Student: The target is an endonuclease from Flavobacteriaceae, possibly a single domain of it: MKKSHVYFMTNKNNTVIYIGVTANLLKRVYEHKTKKYKSAFTSKYNCDKLVYFEEYSDITQAITREKQLKAGNRKKRKV

The starting nanobody, numbered sequentially like the target, is: QVQLQESGGGLVQPGGSLRLSCIASGRTSSIVAMGWFRQVPGKERTFVSGIRWRGTTTYYVNSVKGRFTISRDRAKNTVYLQMNSLKPEDTAVYYCAALLLGAYGPYWGQGTQVTVSS

Predicted complex (target, then binder):
Amino acid sequence: MKKSHVYFMTNKNNTVIYIGVTANLLKRVYEHKTKKYKSAFTSKYNCDKLVYFEEYSDITQAITREKQLKAGNRKKRKV
Amino acid sequence: QVQLQESGGGLVQPGGSLRLSCIASGRTSSIVAMGWFRQVPGKERTFVSGIRWRGTTTYYVNSVKGRFTISRDRAKNTVYLQMNSLKPEDTAVYYCAALLLGAYGPYWGQGTQVTVSS
Repeated sequence: MKKSHVYFMTNKNNTVIYIGVTANLLKRVYEHKTKKYKSAFTSKYNCDKLVYFEEYSDITQAITREKQLKAGNRKKRKV
Repeated sequence: QVQLQESGGGLVQPGGSLRLSCIASGRTSSIVAMGWFRQVPGKERTFVSGIRWRGTTTYYVNSVKGRFTISRDRAKNTVYLQMNSLKPEDTAVYYCAALLLGAYGPYWGQGTQVTVSS
């Protein structure tokens, strides 16, 4: 089975957070850094610092986790 | 925050083999993945292979699957790329890359030339 990751990218000041899913973390972070997706959120807000990731046994589990994190961001912070 | 040193490049005939090594030094405790990219003159670097630093997950671009094998030795802070059944299309400068948690993009080595020619 191919592993997948939910990952967080942020800007210099840690004020903007991008949450993504990838099967290839090293390649994906390089793509964000080189602005392969020039109109993408991470390029617009300079989210090119990797600050968190979780590993899952397949992409479906990672997508489910991504949706939980995006829907419940407030519950995951220590508020 | 890390320094990367590649070795093992060279000239080889089609069908031959080479083994690349990359030693990491410095703040290696933050490494989450290491791998290899390659670049031909006038083109962008492209992904070749990667490995999660803690765990067993490996990644390959389709054109090298079955021919290249990535591995690592965490005690030596070293990643390896075994390249078999080499083709002229594999000719490039190969760059070691390390992905660190809390840092910007991959860190890079200086590159090692691989040339596949008769």

Tutor: Every structure and effect on binding here is a computational prediction, not a measurement.

Student: Binder Gly50, in CDR2, only grazes target Leu26. G50K: keep or toss?

Tutor: Toss; predicted binding worsens. The lysine reaches target Asn24 and Leu26, but binder Arg52 loses its hydrogen bond to target His5 and its contact with Phe53. A long, charged side chain probably fits poorly beside that leucine.

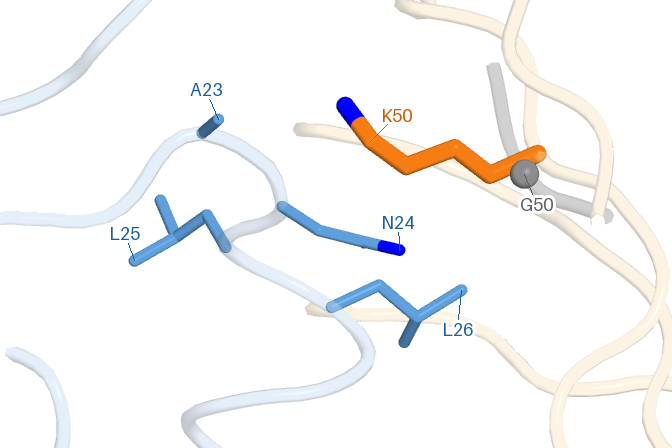
G50K near target Asn24 and Leu26, with the old side chain gray, the new one orange and target residues blue. These views use one predicted model apiece and draw its polar contacts as dashes; the description keeps to bonds found in a majority of the models.

Student: Binder Arg52 lies against target His5 and Phe53, hydrogen-bonding to the histidine and forming a salt bridge with Glu55. Is the R52G mutant stronger or weaker?

Tutor: Neither; predicted binding is about equal, so Arg52 stays. Glycine makes no lasting contact, which suggests the arginine's interactions add little overall.

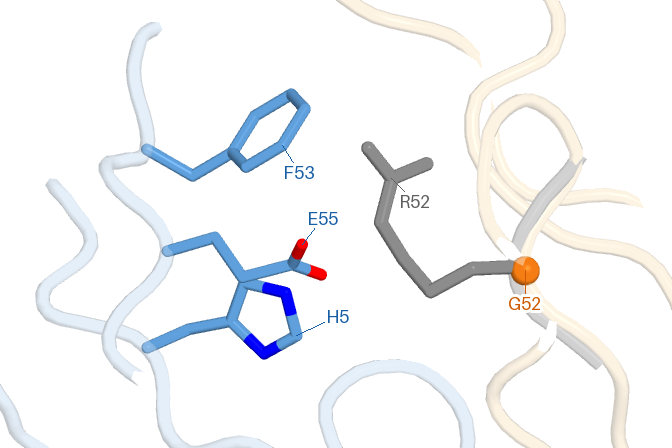
R52G with target His5, Phe53 and Glu55.

Student: In CDR3, binder Ala103 shares a backbone hydrogen bond with target Leu50. Should A103L keep, gain or lose binding?

Tutor: It is likely to keep it, and we stay with alanine. Leucine only brushes target Lys49 and Leu50, and the hydrogen bond is gone. The extra bulk seems to find nothing to fill.

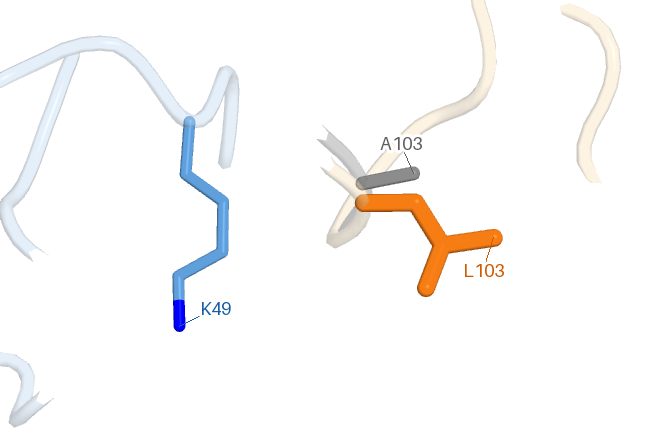
A103L beside target Lys49.

Student: Binder Gly35, in CDR1, has faint contact with target Leu26. Keep or toss G35S?

Tutor: Toss; predicted binding is far worse. The mutant has no reliable placement on the target. Perhaps even serine is too large or polar so near the leucine.

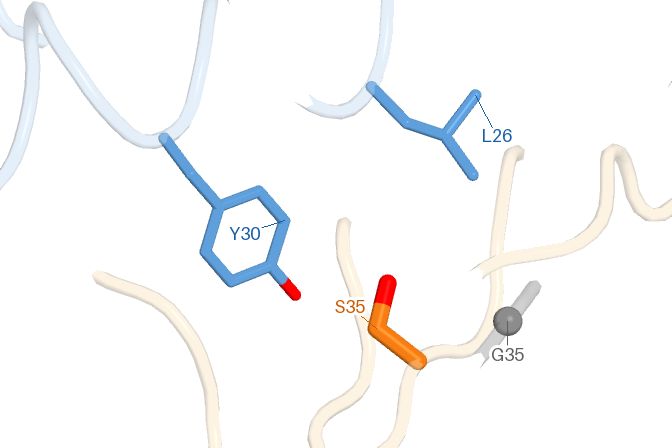
G35S with target Leu26 and Tyr30.

Student: Binder Ala97 skims target Leu26, while binder Leu101 rests on target Leu50, Val51 and Phe53. Is A97H+L101T stronger or weaker?

Tutor: Weaker, by prediction, with no dependable arrangement to inspect. Both replacements bring polar groups to hydrophobic surfaces, so either could be responsible.

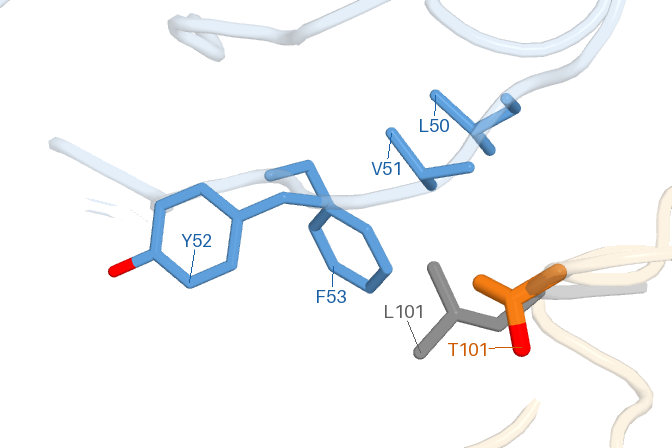
L101T with target Leu50, Val51, Tyr52 and Phe53.

Student: Binder Thr57, in CDR2, leans on target Lys3. What is expected of T57N?

Tutor: It is likely to gain binding, and becomes the best design so far. Asparagine contacts target Lys2 and Lys3 and hydrogen-bonds to the backbone of Lys3 and Ala23, while binder Thr58 gains a backbone hydrogen bond to target Lys2. An amide suits exposed backbone, which may outweigh losses elsewhere, including binder Ala103's bond to target Leu50.

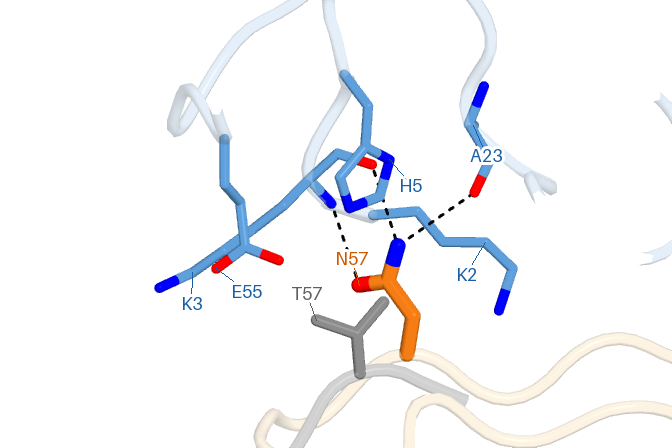
T57N among target Lys2, Lys3, His5, Ala23 and Glu55.

Student: Binder Leu99, in CDR3, nestles among target Leu25, Leu26, Val29 and Leu50. Is L99W one to keep?

Tutor: Toss it; predicted binding falls sharply, and the complex cannot be modelled with confidence. Tryptophan is hydrophobic too, but its rings are probably the wrong size and shape for this spot.

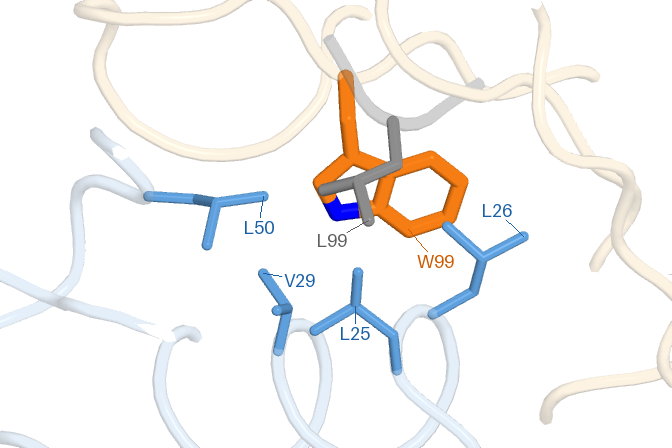
L99W with target Leu25, Leu26, Val29 and Leu50.

Student: Binder Ala103 now just brushes target Lys49 and Leu50. Stronger or weaker with A103V?

Tutor: About equal in the prediction, so it is not adopted. Valine makes the same faint contacts, and binder Pro106 slips off target Leu26. Again, added bulk seems to offer little here.

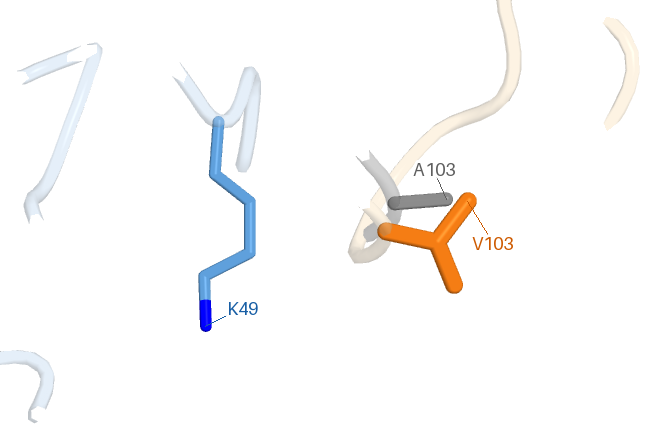
A103V beside target Lys49.

Student: Binder Tyr104 lies against target Lys12, Asp48 and Lys49. Does Y104P keep, gain or lose binding?

Tutor: A gain is predicted, and it joins T57N in the best design so far. Proline only skims target Lys33, Asp48 and Lys49, but binder Gly105 gains a backbone hydrogen bond with target Asp48. Proline restricts the backbone and may shape the loop for that pairing. The gain comes even though binder Asn57 loses its hydrogen bonds.

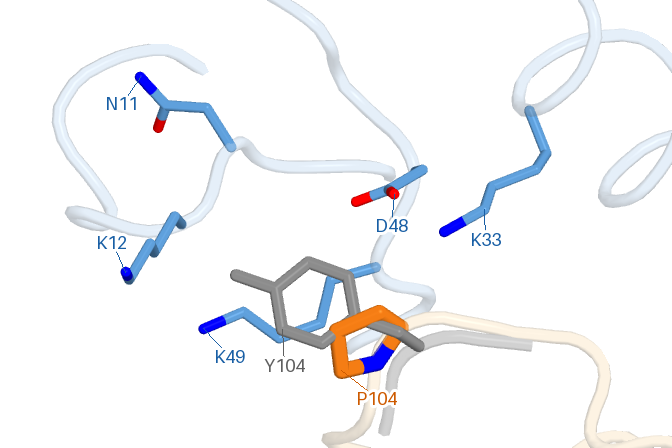
Y104P with target Lys12, Lys33, Asp48 and Lys49.

Student: Binder Ala103 sits loosely by target Asp48, Lys49 and Leu50. A103E: keep or toss?

Tutor: Either; predicted binding is unaffected, so alanine remains. Glutamate stays just as loosely engaged and forms no salt bridge with target Lys49. A nearby opposite charge does not guarantee a pairing.

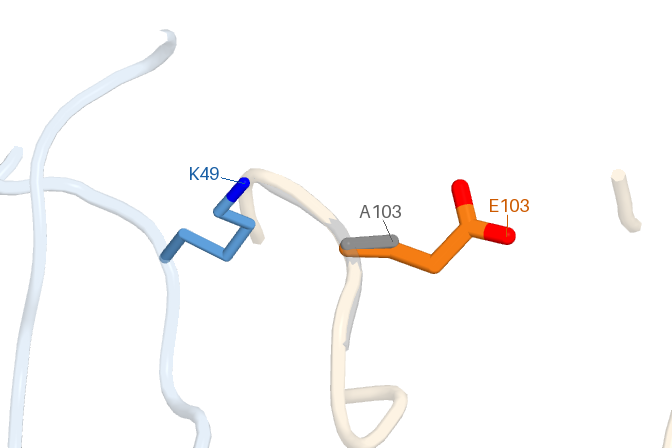
A103E beside target Lys49.

Student: Binder Val32, in CDR1, meets target Phe53, and binder Asn57 meets target Lys3. Is V32A+N57T stronger or weaker?

Tutor: Predicted to be weaker. Alanine still reaches Phe53, and threonine keeps Lys3 and adds a hydrogen bond to target Glu55. However, binder Arg52 and Tyr59 lose hydrogen bonds, and binder Leu99 leaves target Leu50. Undoing T57N plausibly costs something, but the smaller alanine may too.

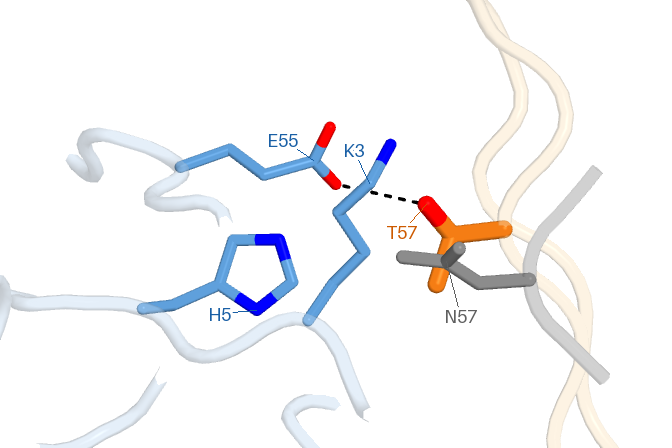
N57T with target Lys3, His5 and Glu55.

Student: Binder Tyr59, in CDR2, covers target Ala23 and Asn24 and hydrogen-bonds to the Ala23 backbone. Binder Leu101 spans target Leu50, Val51 and Phe53. What is expected of Y59S+L101V?

Tutor: It is likely to lose binding. Serine hardly reaches Ala23 and Asn24 and lacks the hydrogen bond, while valine holds only Val51. Both may be too short, and their effects cannot be separated.

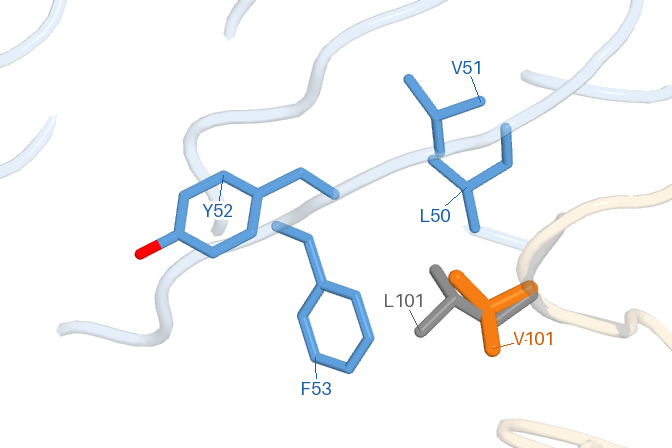
L101V with target Leu50, Val51, Tyr52 and Phe53.

Student: Binder Thr56, in CDR2, has no lasting target contact, and binder Ala103 still grazes target Asp48, Lys49 and Leu50. Keep or toss T56S+A103P?

Tutor: Keep; predicted binding improves, making this the best design so far. Serine brushes target Lys3, and proline brushes Asp48 and Lys49. Binder Asn57 regains target Lys2 and its bond to the Lys3 backbone, and binder Pro104 settles against target Lys49. The benefit may come through loop shape, though neither replacement can be credited alone.

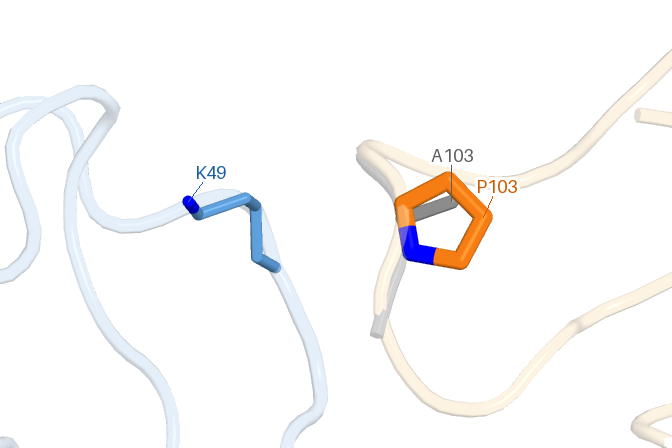
A103P beside target Lys49.

Student: Binder Val32 now touches target Leu50 and Phe53, as does binder Leu101, which also meets Val51. Stronger or weaker with V32N+L101I?

Tutor: Much weaker, as modelled. Asparagine only skims target Leu25 and Phe53, isoleucine retains the leucine's partners, and binder Glu44 loses a salt bridge with target Lys36. I suspect the polar amide on a hydrophobic patch, but isoleucine's different branching could also matter.

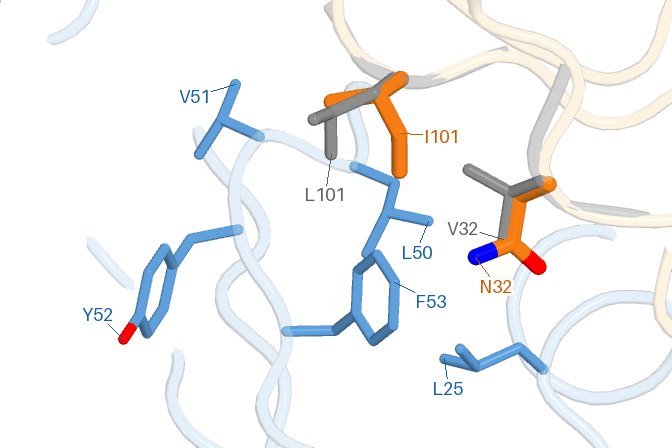
V32N+L101I with target Leu25, Leu50, Val51 and Phe53.

Student: Binder Met34, in CDR1, is marginally in contact with target Leu26. Would M34I keep, gain or lose binding?

Tutor: It would likely lose binding. Isoleucine's contact is equally marginal, but binder Val32 leaves target Leu50, binder Phe37 leaves target Leu26, and the Glu44 salt bridge breaks. Binder Lys65 also nears the like charge of target Lys2. This position usually faces the nanobody's core, so the effect may be indirect.

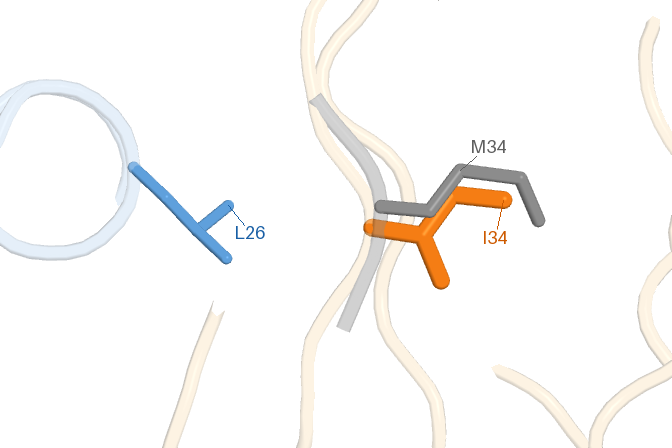
M34I near target Leu26.

Student: Binder Tyr59 now contacts target Lys2, Ala23 and Asn24, still bonded to the Ala23 backbone. Keep or toss Y59N?

Tutor: Either; predicted binding barely changes, and tyrosine stays. Asparagine preserves the hydrogen bond and the Asn24 contact, suggesting these matter more than the ring.

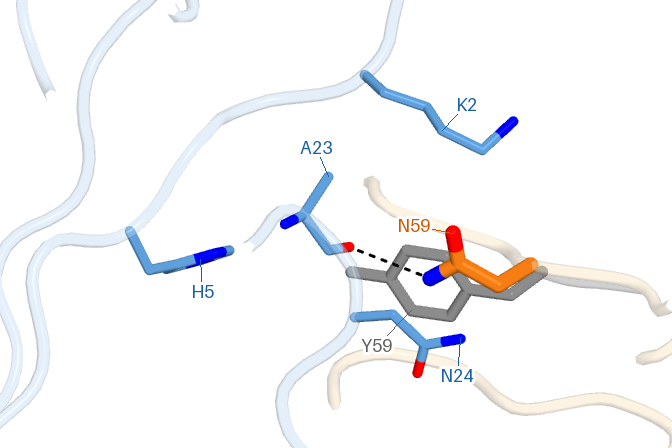
Y59N with target Lys2, His5, Ala23 and Asn24.

Student: With binder Tyr59 placed as before, and binder Leu99 among target Leu25, Leu26, Val29 and Leu50, is Y59F+L99S stronger or weaker?

Tutor: Far weaker in the prediction, with no trustworthy bound structure. Phenylalanine lacks tyrosine's hydrogen-bonding hydroxyl, and serine cannot fill leucine's hydrophobic site. Either loss, or both, could explain it.

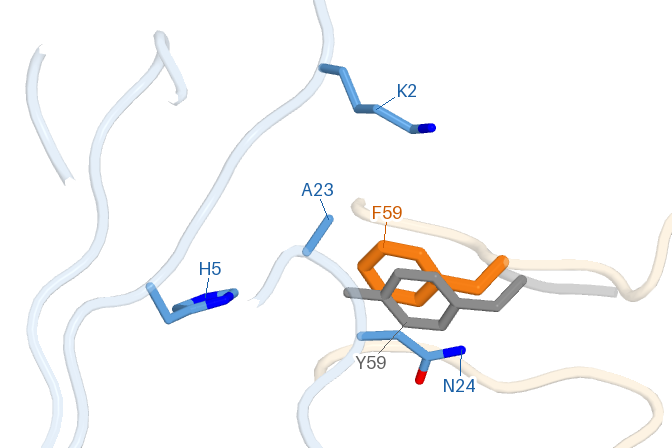
Y59F with target Lys2, His5, Ala23 and Asn24.

Student: Binder Asn57 touches target Lys2 and Lys3 and bonds to the Lys3 backbone, while binder Pro104 rests on target Asp48 and Lys49. What is expected of N57D+P104L?

Tutor: It is likely to lose a great deal of binding. Aspartate keeps the Lys3 bond but sits near target Glu55, another negative charge. Leucine leaves Asp48 and Lys49, making a backbone hydrogen bond to target Lys33 instead, and the binder's Glu44 salt bridge is lost. Repulsion and a looser loop are both plausible causes.

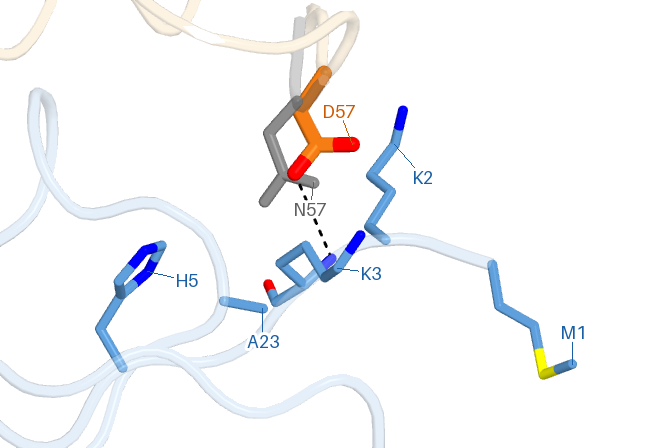
N57D with target Lys2, Lys3, His5 and Ala23.

Student: Which design is best overall?

Tutor: The one carrying T56S+T57N+A103P+Y104P, which has a confidently modelled interface and is predicted to bind far better than the start: QVQLQESGGGLVQPGGSLRLSCIASGRTSSIVAMGWFRQVPGKERTFVSGIRWRGSNTYYVNSVKGRFTISRDRAKNTVYLQMNSLKPEDTAVYYCAALLLGPPGPYWGQGTQVTVSS

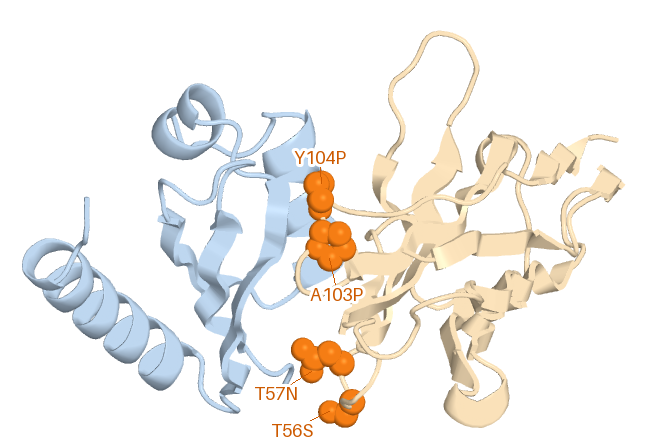
The final complex, with the target pale blue, the binder pale orange and side chains that differ from the start as orange spheres.

Student: What does this target want from a binder?

Tutor: The predictions favor close-fitting hydrophobic side chains at the center: binder Leu99 against target Leu25, Leu26, Val29 and Leu50, and binder Val32 and Leu101 against target Leu50 and Phe53. Binder Phe37, Pro106 and Trp108 also cover target Tyr30, though no mutant tests them.

Around that center, they favor hydrogen bonds to the target's backbone. That means neutral asparagine at binder position 57 for target Lys3, tyrosine or asparagine at 59 for target Ala23, and proline at 104, with binder Gly102 and Gly105 pairing with target Leu50 and Asp48. Position 103 tolerates varied side chains, with proline favored in combination with Ser56, and binder Arg52 appears dispensable despite its salt bridge.

They argue against enlarging binder Gly35 or Gly50, swapping Met34 for isoleucine, or putting tryptophan at 99. Less certainly, since the evidence comes from paired replacements, they disfavor polar or shorter residues at 32, 99 and 101, and a negative charge at 57 beside target Glu55.